# Remodelling a minibinder against RPABC2

The binder covered a largely nonpolar helical face, edged with charged residues, on RPABC2, a subunit shared by eukaryotic RNA polymerases I, II and III.

Target sequence: MDDADYDNDDVGGDDFDDVDEDVDEDINQEEEADNIEIIAPGGAGGGGVPKSKRITTKYMTKYERARVLGTRALQIAMCAPIMVELDGETDPLQIAMKELKQKKIPIIIRRYLPDHSYEDWSIDELIMVDN

Starting 73-residue minibinder: MFVLFNFKTETLYVVKGDKLIRLSGKNPEEDWEKLVDSEEIEELKKLVEKAKKSKKPFEIFEFNGDEYAFFRL

Folding the sequences together gives this model.
Amino acid sequence: MDDADYDNDDVGGDDFDDVDEDVDEDINQEEEADNIEIIAPGGAGGGGVPKSKRITTKYMTKYERARVLGTRALQIAMCAPIMVELDGETDPLQIAMKELKQKKIPIIIRRYLPDHSYEDWSIDELIMVDN
Amino acid sequence: MFVLFNFKTETLYVVKGDKLIRLSGKNPEEDWEKLVDSEEIEELKKLVEKAKKSKKPFEIFEFNGDEYAFFRL
């Protein structure tokens, strides 16, 4: 007869997945663009995730494309060696675009993961999205 | 050093102090270093200064209907 005195059912019986999942979903998408790094080919020392264990997309994102092209065009303007044959191109950005199409840019893309590990992708391993 | 890339025109600028220096383009002039003192450039420079303060290594923004990427090299 003492049930009216008990408020012990006030404890939530729901094992609640509505809190943590919503928070994790809302991690800033801008951080994906911030979590890439351009690496010189000698800098890829094998500390990254093995190729067989990669989880990120095989496609080059537009953010990666812009960063690779901007970086490479500046290198070319500063007299870096050109990795493709030119047919009259002199514009550093147009040269970089030609190198990208032939996958000859000597740059590694490092993609950092949330656990602070990273995947190193060479340009020839990525698929270019046209449109 | 900071770089600005226009996705629509595929134009690249190097940011040097308060100047935007066109690095490439379809019809480069001899004096690529000069896009100074236009009202449009001043508005763009304000966006660039805002992006610098954000401390993000890579920013996307829109200006005059064009999409730009701003990043540090």

Binder F5, F7, L12, L23 and F71 lay over the target helix carrying A66, G70 and L74, while binder E10 and E67 paired with target R65 and K62. All structures and outcomes here were computed, and experiments might show otherwise. Each variant mutated the baseline, the best binder design up to that point.

## Variant 1

With T11Y+A69R+L73F, the complex was predicted to be far less stable. No reliable pose emerged. Binder A69 had only grazed target A66, so arginine may have lacked room there, but its effect was not isolated.

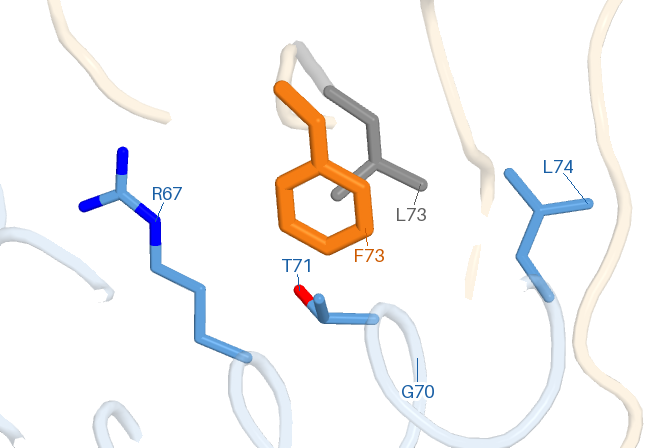
L73F, overlaid on the earlier pose, with the old side chain gray, the new one orange, and target R67, G70, T71 and L74 blue. Each close-up shows one of several predicted models, with close polar atoms joined by dashes; only those that persist from model to model count as bonds in the text.

## Variant 2

Taken together, T11M+W32I+F58R appeared neutral for predicted binding, and the baseline stood. Binder R58 exchanged phenylalanine's packing against target A33 and R67 for a salt bridge and hydrogen bond with target D34, plausibly an even trade. The other two positions remained peripheral.

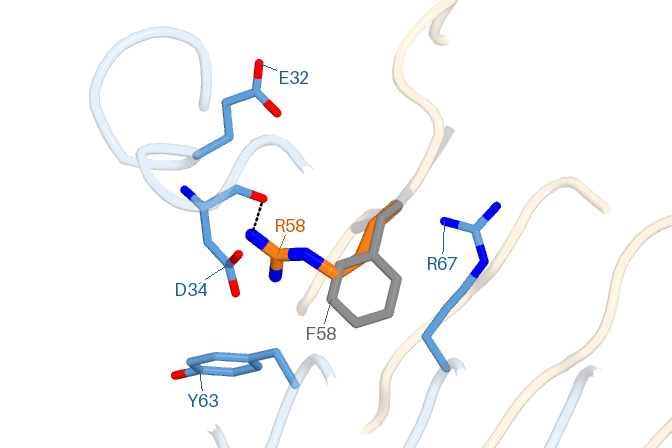
F58R beside target E32, D34, Y63 and R67, with the old binder overlaid on the new pose.

## Variant 3

When F5V+L23T was introduced, predicted binding fell sharply. The binder could not be placed reliably. Its F5 had covered target A66 and L93, and its L23 target A73, L74 and A77, so shrinking both probably removed important hydrophobic burial.

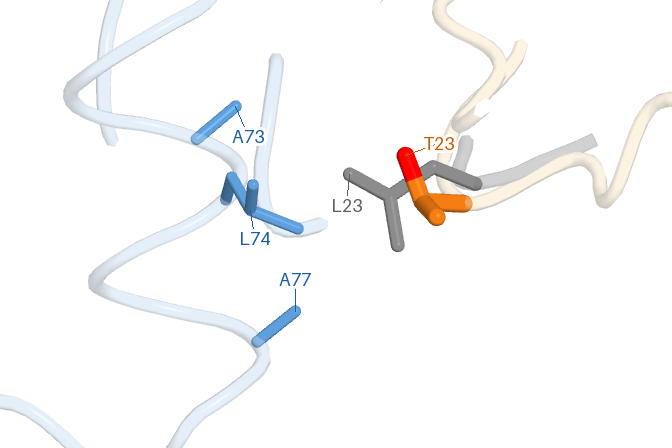
L23T overlaid on the earlier pose, beside target A73, L74 and A77.

## Variant 4

K56R+F58M outperformed the baseline in predicted binding and was carried forward. Binder K56 had made no lasting contact, whereas R56 formed a salt bridge with target D34. Flexible M58 preserved packing against target A33, Y63 and R67. Unlike variant 2, this pair gained the charge interaction without surrendering those contacts, which may explain its advantage.

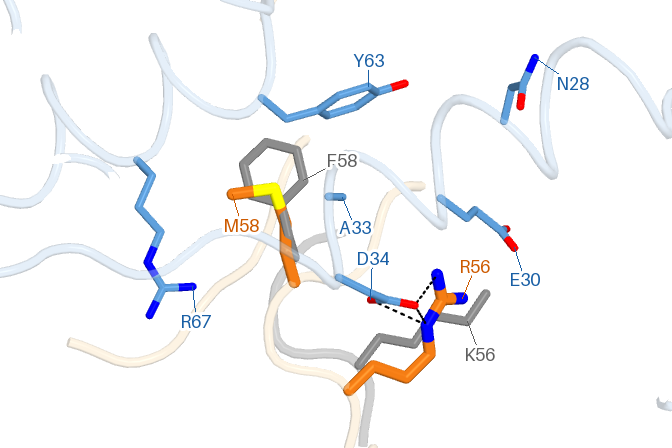
K56R+F58M among target N28, E30, A33, D34, Y63 and R67.

## Variant 5

The affinity prediction for F5I+I60K was a steep decline. Binder I5 only brushed target A66, and K60 abandoned isoleucine's contacts with target A33 and Y63, perhaps because a charge resists burial. The binder shifted, breaking its E10 salt bridge to target R65.

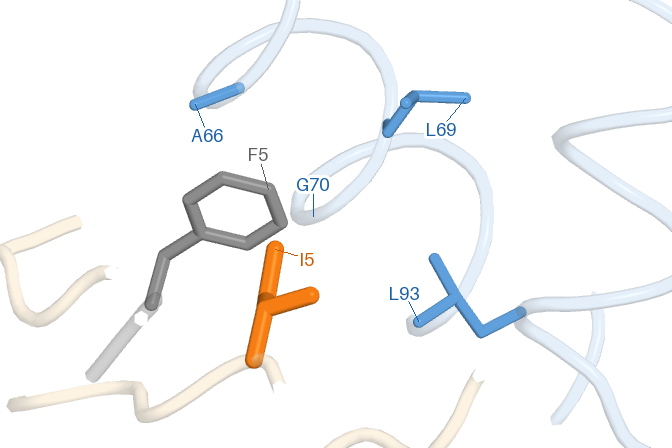
F5I near target A66, L69, G70 and L93.

## Variant 6

With E59I+V-branched shortening at position 60 and a ring at 73, written E59I+I60V+L73F, the complex was predicted to be more stable, and all three were retained. Binder I59 met target I27, where glutamate had made no stable contact. Binder V60 kept target Y63 and added a backbone hydrogen bond to target Q29, while the larger F73 reached target Q75 and M78. Broader nonpolar coverage probably contributed.

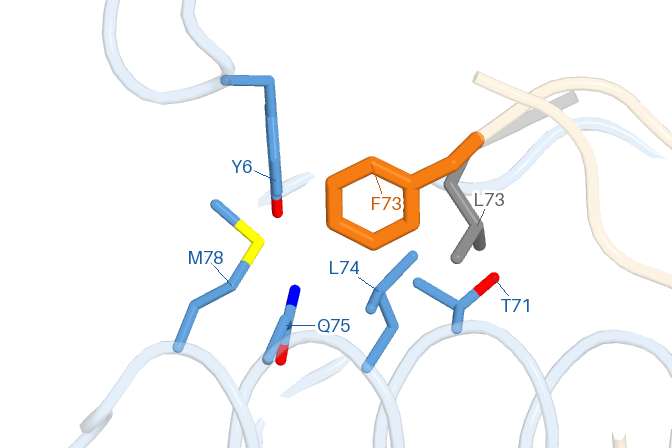
L73F beside target T71, L74, Q75 and M78, with the old binder overlaid on the new pose.

## Variant 7

As a pair, K53Y+S54V appeared to disfavor modelled binding. Binder S54 had hydrogen-bonded to target D24, which valine's side chain cannot do, and Y53 found no compensating partner.

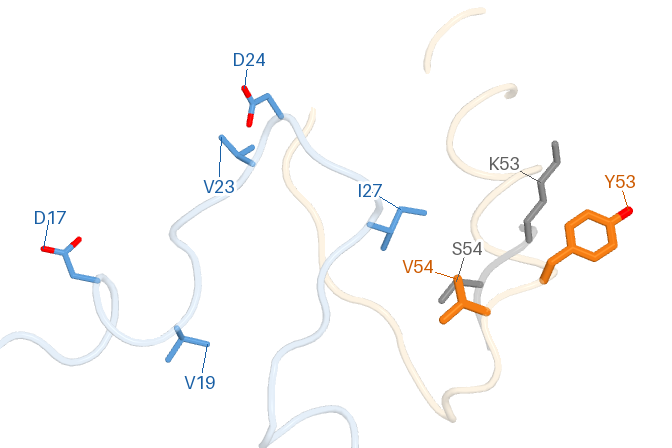
K53Y+S54V near target V19, V23, D24 and I27.

## Variant 8

On introducing F7Y+L23F+R56E, expected binding dropped steeply. No dependable pose was obtained. Binder E56 put a negative charge where arginine had paired with target D34, and the larger Y7 and F23 may have crowded the target helix.

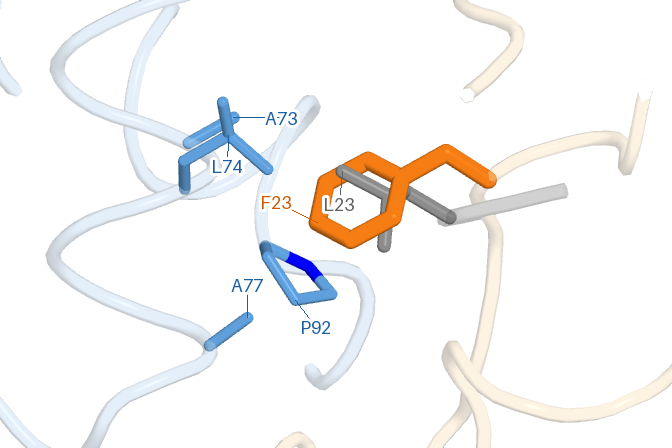
L23F near target A73, L74, A77 and P92.

## Variant 9

E10K+F71Y fell far short of the baseline in predicted binding. Binder K10 replaced a salt bridge with a presumably repulsive approach to target R65. Binder Y71 hydrogen-bonded to the backbone of target A66 and G70 but no longer packed against them.

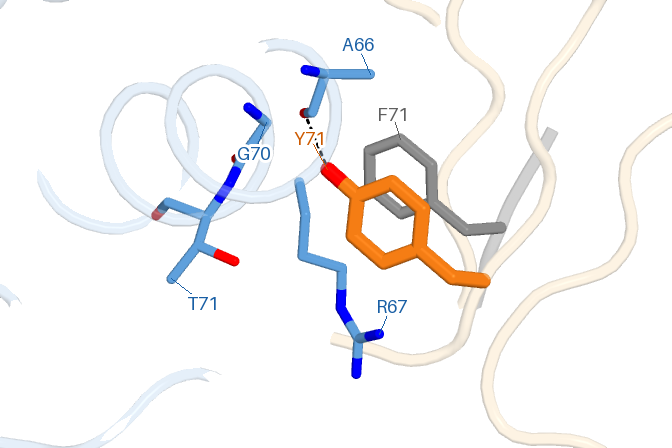
F71Y beside target A66, R67, G70 and T71.

## Variant 10

Computed affinity for M58P+V60E+F73L showed a large decline. The pose moved, and binder positions 58 and 60 both lost backbone hydrogen bonds to target Q29; proline has no amide hydrogen to donate. Binder L73 fell short of target Q75 and M78.

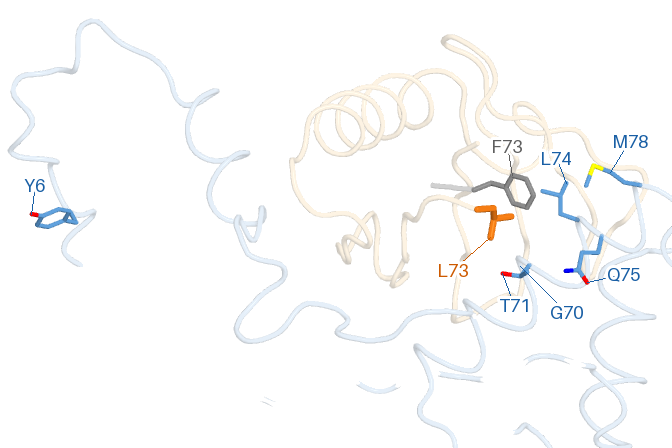
F73L near target G70, T71, L74, Q75 and M78.

## Variant 11

With T11V+K55R+V60M, the modelled complex was much less stable. Binder M60 bonded to the backbone of target E31 in place of Q29, and binder F7 left target K62 and Y63. The longer methionine may have driven this shift, since V11 and R55 made no persistent contacts.

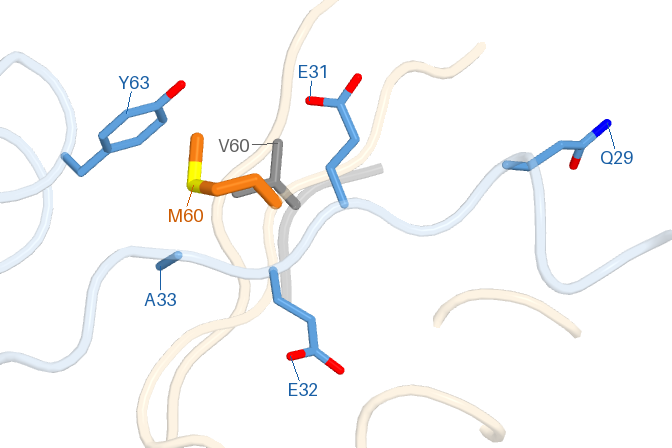
V60M among target Q29, E31, E32, A33 and Y63.

## Variant 12

In combination, V60Y+F71Y appeared strongly unfavorable for predicted binding. Binder Y60 hydrogen-bonded to target K62, and Y71 to the target helix backbone, but the backbone bonds from binder 60 to target Q29 and binder P57 to target R67 disappeared. The new bonds possibly failed to repay the added bulk and hydroxyl desolvation.

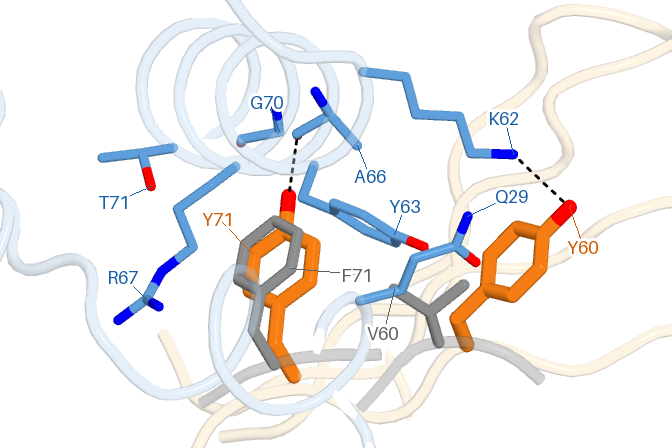
V60Y+F71Y near target Q29, K62, Y63, A66, R67 and G70.

## Variant 13

When L23Y+R56H+M58E was made, computed binding went far down. In a displaced pose, binder Y23 lost target A73, and H56 lacked arginine's links to target D24 and D34. Binder E58 lost target R67 and may have been poorly suited to the acidic stretch nearby.

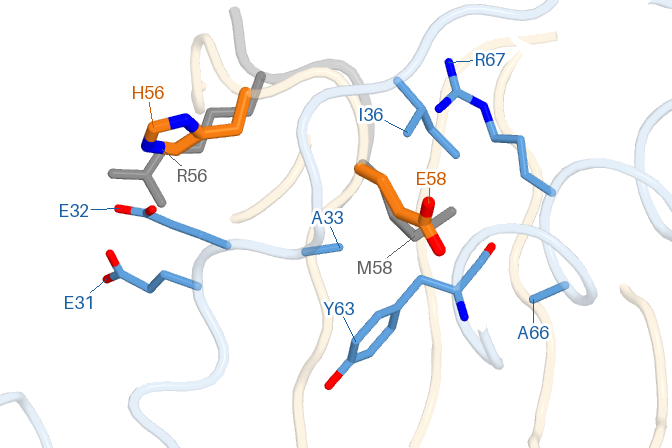
R56H+M58E near target E31, E32, A33, Y63 and R67.

## Variant 14

K50F+M58W+V60D greatly underperformed the baseline in modelled binding. Binder F50 forfeited a salt bridge to target D26, D60 scarcely reached target Y63, and both backbone bonds to target Q29 vanished as the pose changed. Binder W58 still contacted target Y63 and R67, apparently without offsetting these losses.

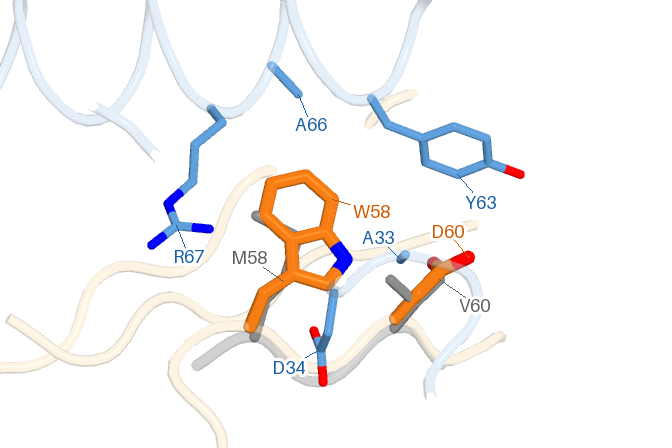
M58W+V60D beside target A33, Y63 and R67, with the old binder overlaid on the new pose.

## Variant 15

Predicted affinity for F5I+R72W declined severely. Although binder W72 made a backbone bond to target R67, I5 sat loosely over target A66. As in variant 5, the binder moved and lost its salt bridge to target R65, suggesting that the F5 ring helped seat it.

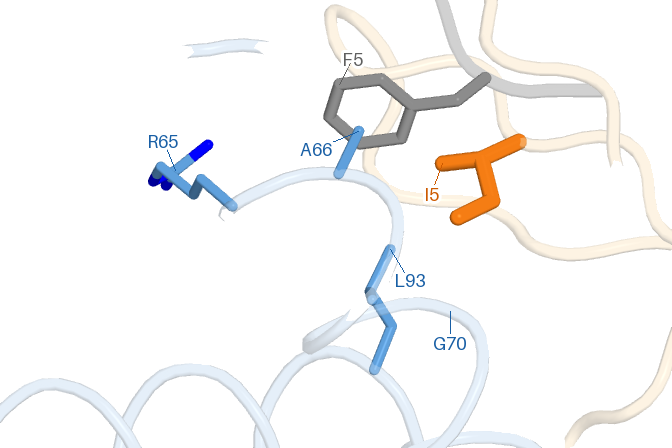
F5I near target R65, A66, G70 and L93.

## Variant 16

With S24L+R56K+F73L, the complex was expected to be less stable. Binder L24 gained contact with target D91, but L73 again relinquished target Q75 and M78. Binder K56 only skimmed target D34, hinting that arginine's reach and hydrogen bonding mattered beyond charge.

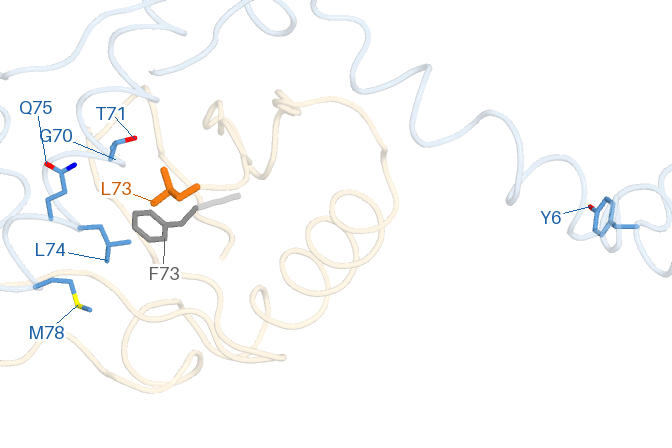
F73L beside target T71, L74, Q75 and M78.

## Variant 17

Taken together, M1P+L12V+K53R appeared to favor predicted binding and became the baseline. Binder V12 kept target G70 and added L93, while binder V3 and R56 gained target G70 and Q29, respectively. P1 loosened contact with target L74, and R53 had no lasting partner. The smaller valine may have let the sheet settle closer, although its contribution was not isolated.

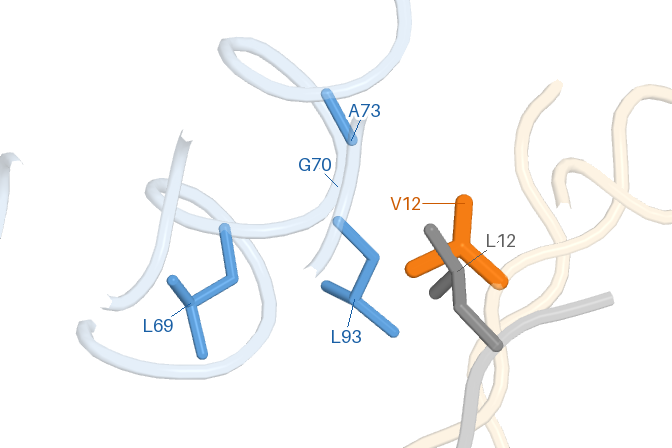
L12V near target L69, G70, A73 and L93.

## Variant 18

When V3L+K52L was introduced, predicted binding went down. Binder L3 still met target G70, but binder V12 lost that contact and L23 lost target A77. The longer side chain may have propped the sheet away; binder position 52 stayed off the interface.

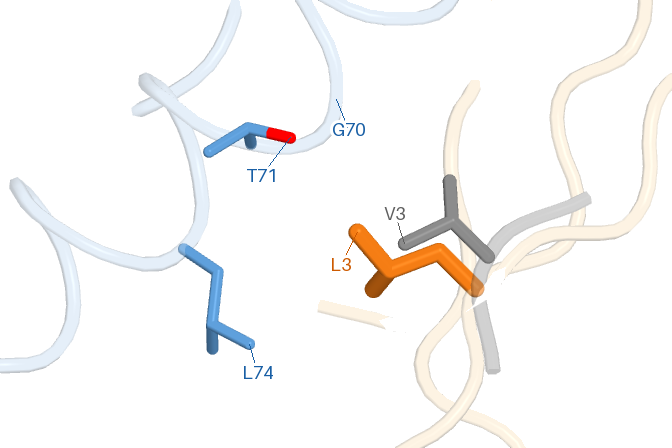
V3L beside target G70, T71 and L74.

## The resulting design

Variant 17 was the best overall, with predicted binding far above the starting design. It carried M1P+L12V+K53R+K56R+F58M+E59I+I60V+L73F.

Final sequence: PFVLFNFKTETVYVVKGDKLIRLSGKNPEEDWEKLVDSEEIEELKKLVEKAKRSKRPMIVFEFNGDEYAFFRF

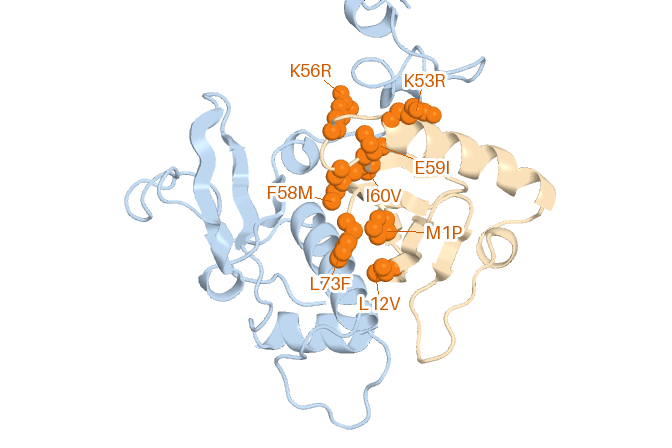
The final complex, with the target pale blue, the binder pale orange and its mutated side chains as orange spheres.

The predictions favored a closely fitted hydrophobic surface over the target helix: binder F5, F7 and F71 around target A66, valines at binder 3 and 12 over target G70, binder L23 against target A73, L74 and A77, and binder F73 reaching target M78. Beside it, they favored binder M58, I59 and V60, which together covered target Y63 and I27 and supplied backbone bonds to target Q29. Complementary charges lined the edges, with binder R56 facing target D24 and D34, and binder E10 and E67 facing target R65 and K62.

Because mutations came in groups, individual preferences remained inferences. On the binder, the predictions argued against reversing the charges at 10 or 56, shrinking F5, adding a hydroxyl to F71, replacing L23 with polar or aromatic residues, and placing charged or bulky side chains at 60.